Designing a nanobody against Pseudomonas SlyX

The target is the SlyX protein of an unclassified Pseudomonas: MNTPAAVATPAELSAADQQRVIDELDRLLADIAHLLQRFEDYGLQAQLKDDYLALHELQAKALLQRQAHALPAAPAQQKLSIGPYQ

The starting nanobody, numbered sequentially along its chain, is: QVQLQESGGGLVQAGGSLRLSCAASGSISSFNLVGWYRQAPGKLRELVAAIVRGGSTLYADSVKGRFTISRDNAKNTVYLQMNSLKAEDTAVYYCNAIRTTPKDLGNYWGQGTQVTVSS

A model of the two together, with the target as the first chain:
């Protein structure tokens, strides 16, 4: 059972720990970008549309997490909702 | 590199509407993520809304149903339509765009536009 009333105490990650998380996210982002490039190089975007769109969603989530660690220290991650496609 | 310029901020009554624009100096379709952040005095900068390159949109729960992000690729412009504005929406709004390749990440910010919601 979690403790949701556990106060979001000010224990923010240190700048060094924030950078370590960013470095791991950058490794993930490089892999995602490489995979997206292969989809585009082989023209698979239509044939594997659901996979292609899911990779863009994963990339976006990783980019948003990276941004959260790069901005001034913030508490827990912001809750997000998926909206209509553009 | 890439320049982003916000416009459309201002003073508005609670319950009113504003539309923010972010004009990019390059093609917005090349960005993996474009969107809006906001920062109120003494608070942390937070994501408001974003468009993913694949086409989906993301919204902070605090603005869902009231704000709509959209883009016009021909004008290289991203929009944030803000309806039913509340005092809590008062902040500087920043446009953000991120472009990544396997080797590089560009993270670009506008200078911000003030939105003030009076009650």

Every structure and effect on binding described here comes from computation, and none from experiment.

We begin with T101S and L105F in the nanobody's CDR3, a pair predicted to be harmless, though no gain. Serine, like threonine, only grazes the target's Ala33, and phenylalanine rests against the target's Arg66 as leucine did. With the contacts so little changed, the starting design remains the reference, our best design so far.

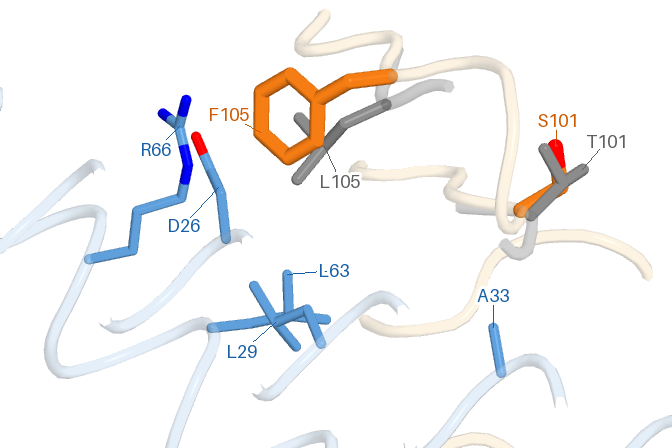
T101S and L105F near the target's Ala33 and Arg66, with old side chains in gray, new ones in orange and target residues in blue. Throughout, dashed lines are the polar contacts of just the one model drawn; the description keeps to bonds found in a majority of the models.

G55A, in CDR2, is strongly disfavored by the calculation. The backbone hydrogen bond to the target's Gln86 survives, the new methyl group meets the target's Tyr85, and neighboring binder residues even gain hydrogen bonds. The contacts therefore do not explain the loss. Perhaps the loop needs a backbone shape that only glycine adopts easily.

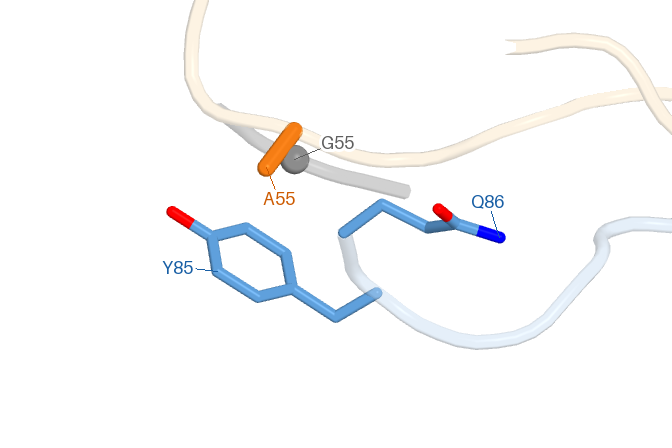
G55A beside the target's Tyr85 and Gln86.

Next come R53I and G54P, also in CDR2, and together they are predicted to be harmful. Isoleucine keeps arginine's contact with the target's His56, while proline presses on the target's Leu53 and His56, which glycine hardly reached. But the nanobody shifts, losing contacts made by its Tyr37 and Val52 and the hydrogen bond from its Ser56 to the target's Glu57. Those losses may outweigh the new packing.

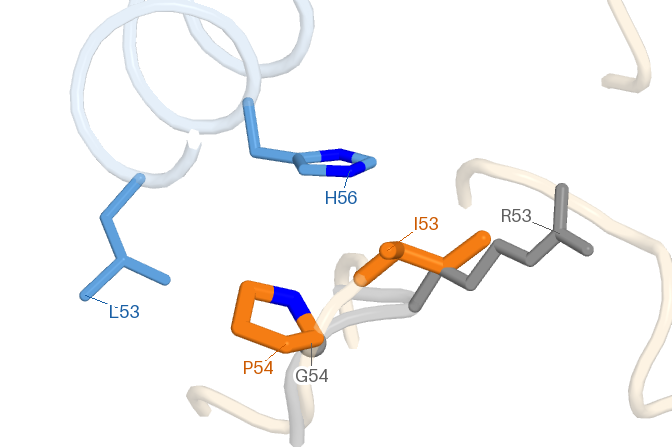
R53I and G54P by the target's Leu53 and His56, with the old binder laid onto the new pose.

The mutant combining S56N in CDR2 with P102M and N107L in CDR3 is predicted to be very harmful. In the reference, the binder's Ser56 hydrogen-bonds to the target's Glu57, Pro102 lies against the target's Ala33 and His34, and Asn107 hydrogen-bonds to the target's Gln67. Leucine cannot form that last bond, but the mutant has no reliable docking arrangement, so we cannot trace the damage.

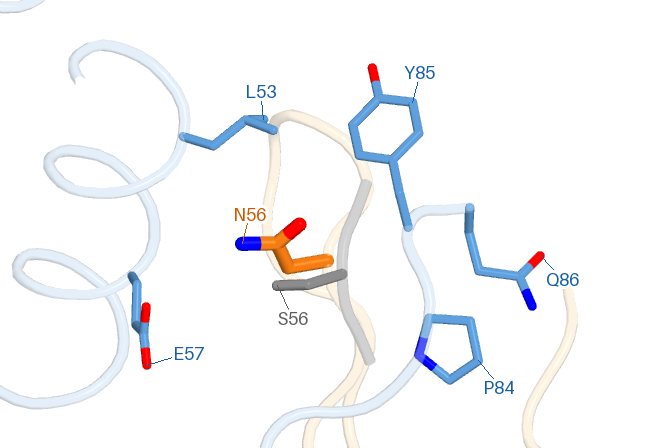
S56N among the target's Glu57, Pro84 and Tyr85.

The calculation also strongly disfavors R53E, G55T and L105I together. The original residues touched the target's His56, Gln86 and Arg66, respectively, and the mutant cannot be placed with confidence. It reverses a charge and again replaces the binder's Gly55, which may be enough by itself.

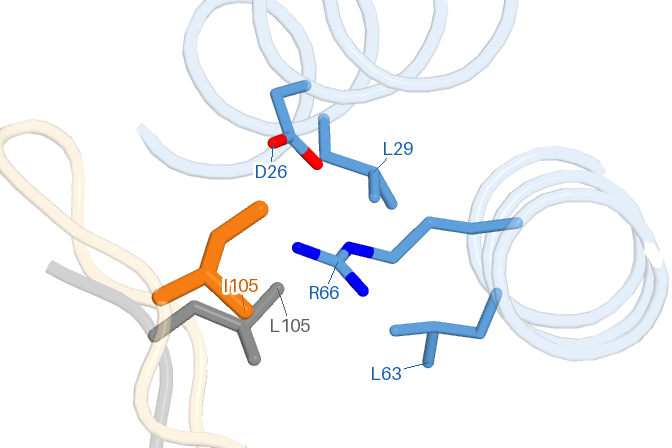
L105I near the target's Asp26, Leu29 and Arg66.

With N32T in CDR1, G54V and L105E, the net effect is predicted to be neutral. The binder's Thr32 trades a hydrogen bond to the target's Gln59 for packing against Gln59 and Leu63. Its Val54 reaches the target's His56, while Glu105 gives up the contact with the target's Arg66, despite their opposite charges. Other contacts come and go, so gains and losses may be cancelling. The reference stays.

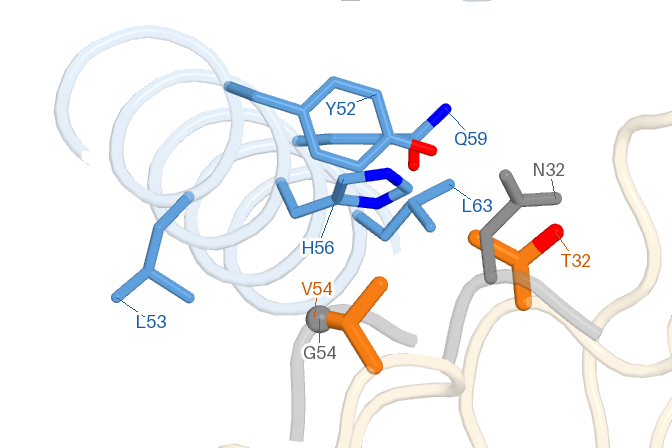
N32T and G54V with the target's Leu53, His56, Gln59 and Leu63.

R53T, S56H and L105D make a mutant that is heavily disfavored by the calculation. The replaced residues met the target at His56, Glu57, Tyr85 and Arg66, and no dependable complex emerges without them. Histidine may be too bulky for serine's place, though nothing here isolates it.

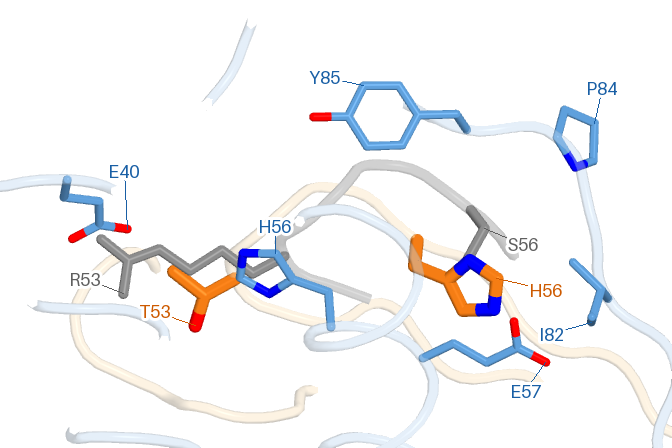
R53T and S56H near the target's Glu40, His56 and Glu57.

Now take S56N alone, which is predicted to be harmful. Asparagine preserves the hydrogen bond to the target's Glu57 but loses serine's contact with the target's Tyr85, and a new bond from the binder's Arg71 to the target's Gln86 backbone does not compensate. Hydrogen bonding alone seems insufficient here, and serine's small size probably matters too.

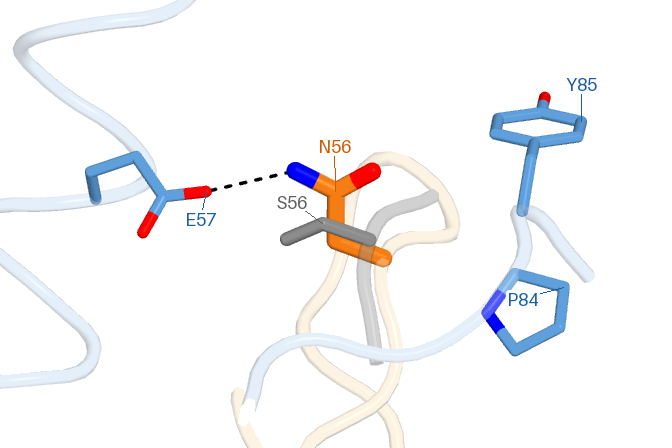
S56N beside the target's Glu57, Pro84 and Tyr85.

For L58F in CDR2, with N96G and L105D in CDR3, the prediction is severe harm. The binder's Leu58 and Leu105 lay against the target's Ile82 and Arg66, and its Asn96 hydrogen-bonded to the target's Gln67. Glycine has no side chain to make that bond, and aspartate puts a charge in place of a hydrocarbon. The mutant's placement is too uncertain to show which change matters.

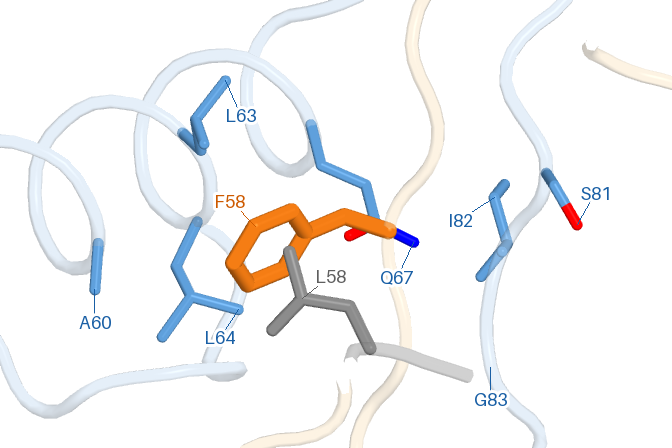
L58F with the target's Ala60, Leu64 and Ile82.

N32W and L33F in CDR1, joined by T57V in CDR2, are likewise predicted to be very harmful. Before, the binder's Asn32 bonded to the target's Gln59, its Leu33 nestled against the target's Leu63 and Leu64, and its Thr57 held the target's tail around Gly83. No convincing complex forms afterward. Adjacent aromatic rings might crowd the target helix.

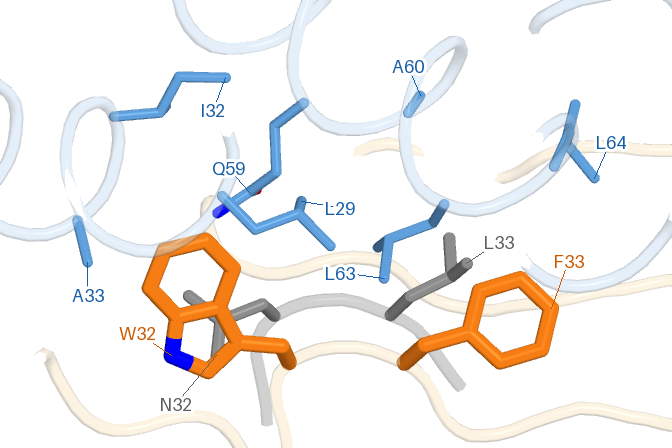
N32W and L33F facing the target's Gln59, Leu63 and Leu64.

Pairing Y59H in CDR2 with N107A is strongly disfavored as well. The binder's Tyr59 made a backbone hydrogen bond to the target's Ser81 and touched its Gly83, while Asn107 bonded to the target's Gln67. Again the model offers no trustworthy arrangement. Alanine removes an amide suited to pairing with glutamine, which is one possible cause.

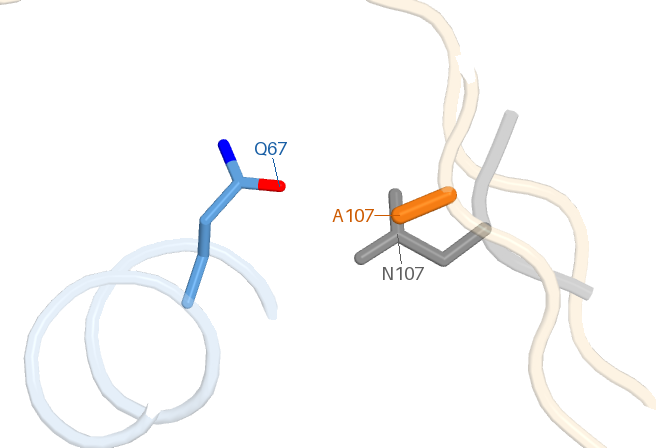
N107A next to the target's Gln67.

G54V on its own is predicted to be helpful. Where glycine only brushed the surface, valine settles against the target's Leu53 and His56. The nanobody shifts, and its Arg53 stops leaning on His56. A branched hydrophobic side chain probably covers a patch that was left bare, a benefit that the accompanying substitutions may have masked earlier. This mutant becomes the reference.

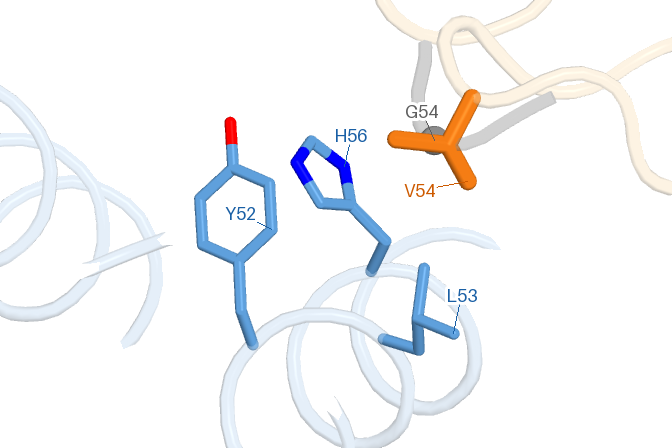
G54V with the target's Tyr52, Leu53 and His56.

On that background, the calculation favors L58F together with I98H in CDR3. The binder's Leu58 by now scarcely reaches the target's Leu64, whereas phenylalanine spreads across Ala60, Lys61 and Leu64, a surface where methyl groups and lysine's hydrocarbon stem should suit a ring. The binder's His98 keeps isoleucine's contact with the target's Leu63 and adds a hydrogen bond to its Gln67. The nanobody moves again, bringing its Leu33 onto the target's Ala60 and its Leu105 onto the target's Leu29. We cannot divide the credit, and both substitutions enter the reference.

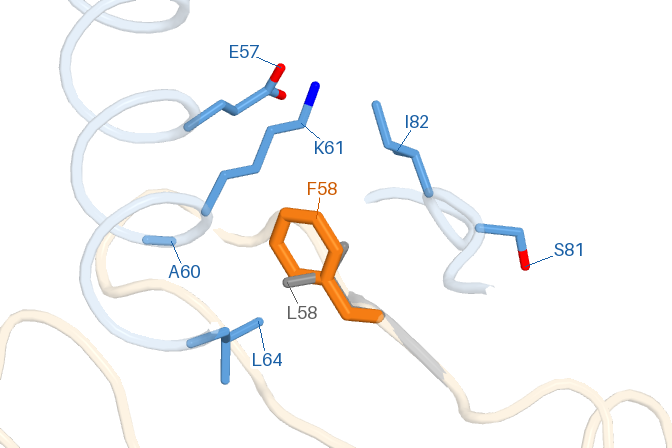
L58F by the target's Ala60, Lys61 and Leu64, with the old binder laid onto the new pose.

N32K, T57V and F58Y are collectively predicted to be harmful. The binder's Lys32 keeps a hydrogen bond to the target's Gln59 and adds bonds to its His56, while position 57 loses an already faint contact. The binder's Tyr58 bonds to the target's Glu57 but leaves Ala60. Its Leu33 and Val52 also lose packing, and the salt bridge that its Arg53 makes to the target's Glu40 in the reference disappears. Extra hydrogen bonds apparently do not repay these losses.

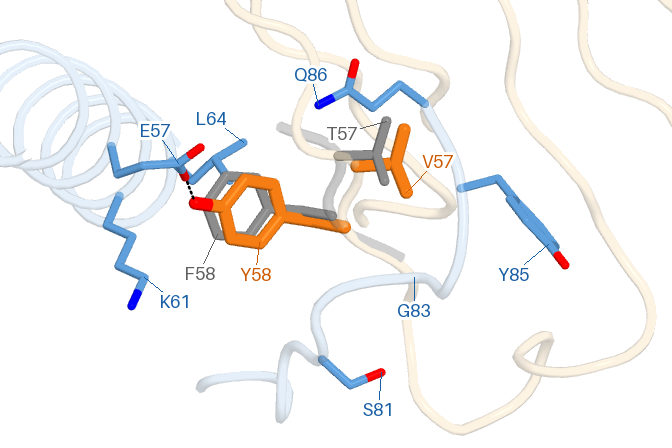
T57V and F58Y near the target's Glu57, Lys61, Leu64 and Gly83.

The pair V54I and L105V is predicted to make no real difference. Isoleucine covers the target's Leu53 and His56 just as valine did. At position 105, the shorter valine loses leucine's hold on the target's Asp26 and Leu29, while the binder's Pro102 picks up the target's Gln37. The lost contacts seem either inexpensive or offset, and we keep the reference.

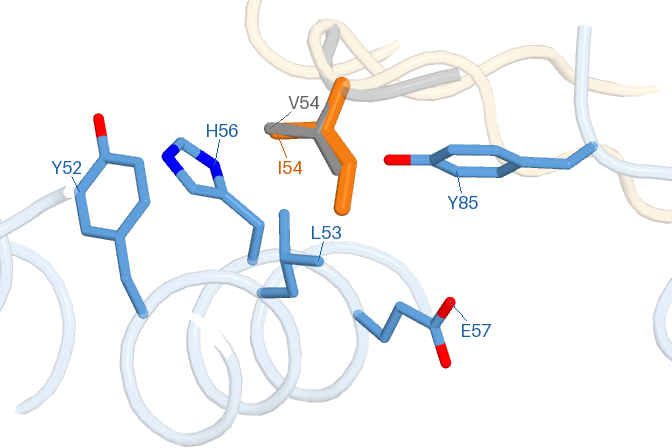
V54I alongside the target's Leu53 and His56.

Changing CDR2 with R53Y, G55I and S56M is strongly disfavored by the calculation. Tyrosine forfeits arginine's salt bridge to the target's Glu40, and isoleucine, like the glycine it replaces, finds no lasting partner. Methionine touches the target's Glu57 but cannot reproduce serine's hydrogen bond. Both acidic residues thus lose polar partners, a plausible cost on top of replacing the binder's Gly55.

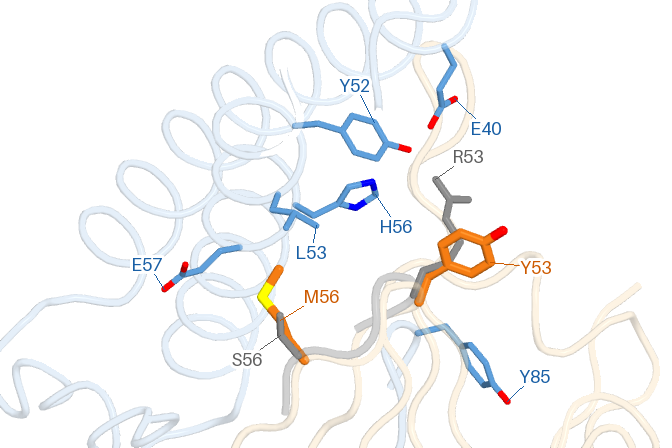
R53Y and S56M with the target's Glu40, His56 and Glu57.

In CDR3, the combination of T100V, L105I and G106D is predicted to be helpful. Valine, shaped like threonine but without the hydroxyl, makes firm contact with the target's Gln59 and Leu63, which were only grazed before. The binder's Ile105 keeps the target's Asp26 and Leu29 and adds its Arg66. Position 106 has no steady partner before or after, and the binder's His98 loses its bond to the target's Gln67. Closer hydrophobic packing is the likely gain, and all three substitutions join the reference.

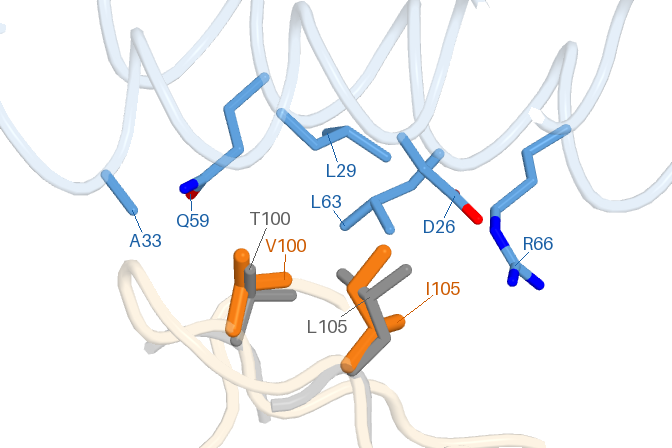
T100V and L105I among the target's Leu29, Gln59, Leu63 and Arg66.

N32Y with V52W, in CDR1 and CDR2, is predicted to be very harmful. The binder's Asn32 hydrogen-bonded to the target's Gln59, and its Val52 fitted against the target's His56 and Ala60. The mutant cannot be docked reliably, perhaps because the large rings have no room so close to the helix.

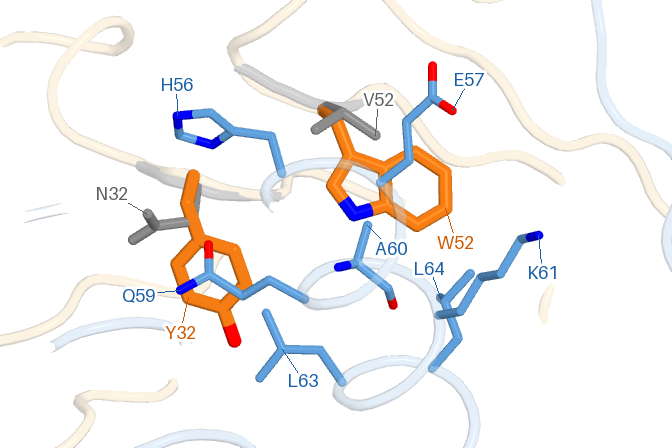
N32Y and V52W near the target's His56, Gln59 and Ala60, with the mutant laid onto the earlier design's pose.

The best design therefore carries G54V, L58F, I98H, T100V, L105I and G106D. The calculation favors it strongly over the start and models its interface with confidence.

Its sequence is: QVQLQESGGGLVQAGGSLRLSCAASGSISSFNLVGWYRQAPGKLRELVAAIVRVGSTFYADSVKGRFTISRDNAKNTVYLQMNSLKAEDTAVYYCNAHRVTPKDIDNYWGQGTQVTVSS

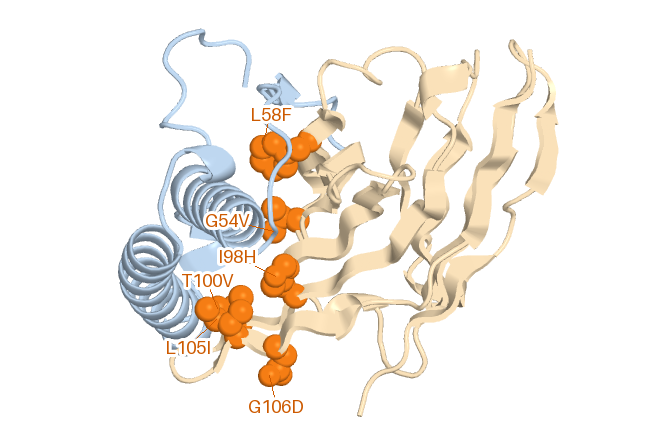
The final complex, with the target in pale blue, the binder in pale orange and side chains that differ from the start as orange spheres.

So what does this target want? The predictions favor close, mostly hydrophobic coverage of its helices, and the starting contacts with its tail around residues 78 to 86 drop away. The binder's position 54 suits valine, or perhaps isoleucine, against the target's Leu53 and His56, the only gain shown by a single substitution. Its Phe58 covers the target's Ala60, Lys61 and Leu64, with Leu33 and Val52 nearby. Its His98 and Val100 meet the target's Leu63, Pro102 meets Ala33 and His34, and Ile105 reaches Leu29 and Arg66, although position 105 tolerates some variety. The framework's Tyr37, Leu44, Leu47 and Trp109 extend the coverage from the target's Leu64 to Ala73.

Around that surface, the predictions favor keeping the binder's polar partners: Arg53 for the target's Glu40, a small Ser56 for Glu57, Asn32 for Gln59, and Asn96 and Asn107 for Gln67. They disfavor replacing the binder's Gly55 or enlarging its Ser56. On evidence from combined substitutions only, they also disfavor large aromatics at binder positions 32, 33 and 52, removal of the amides at 96 and 107, and extra hydrogen bonds bought at the expense of packing.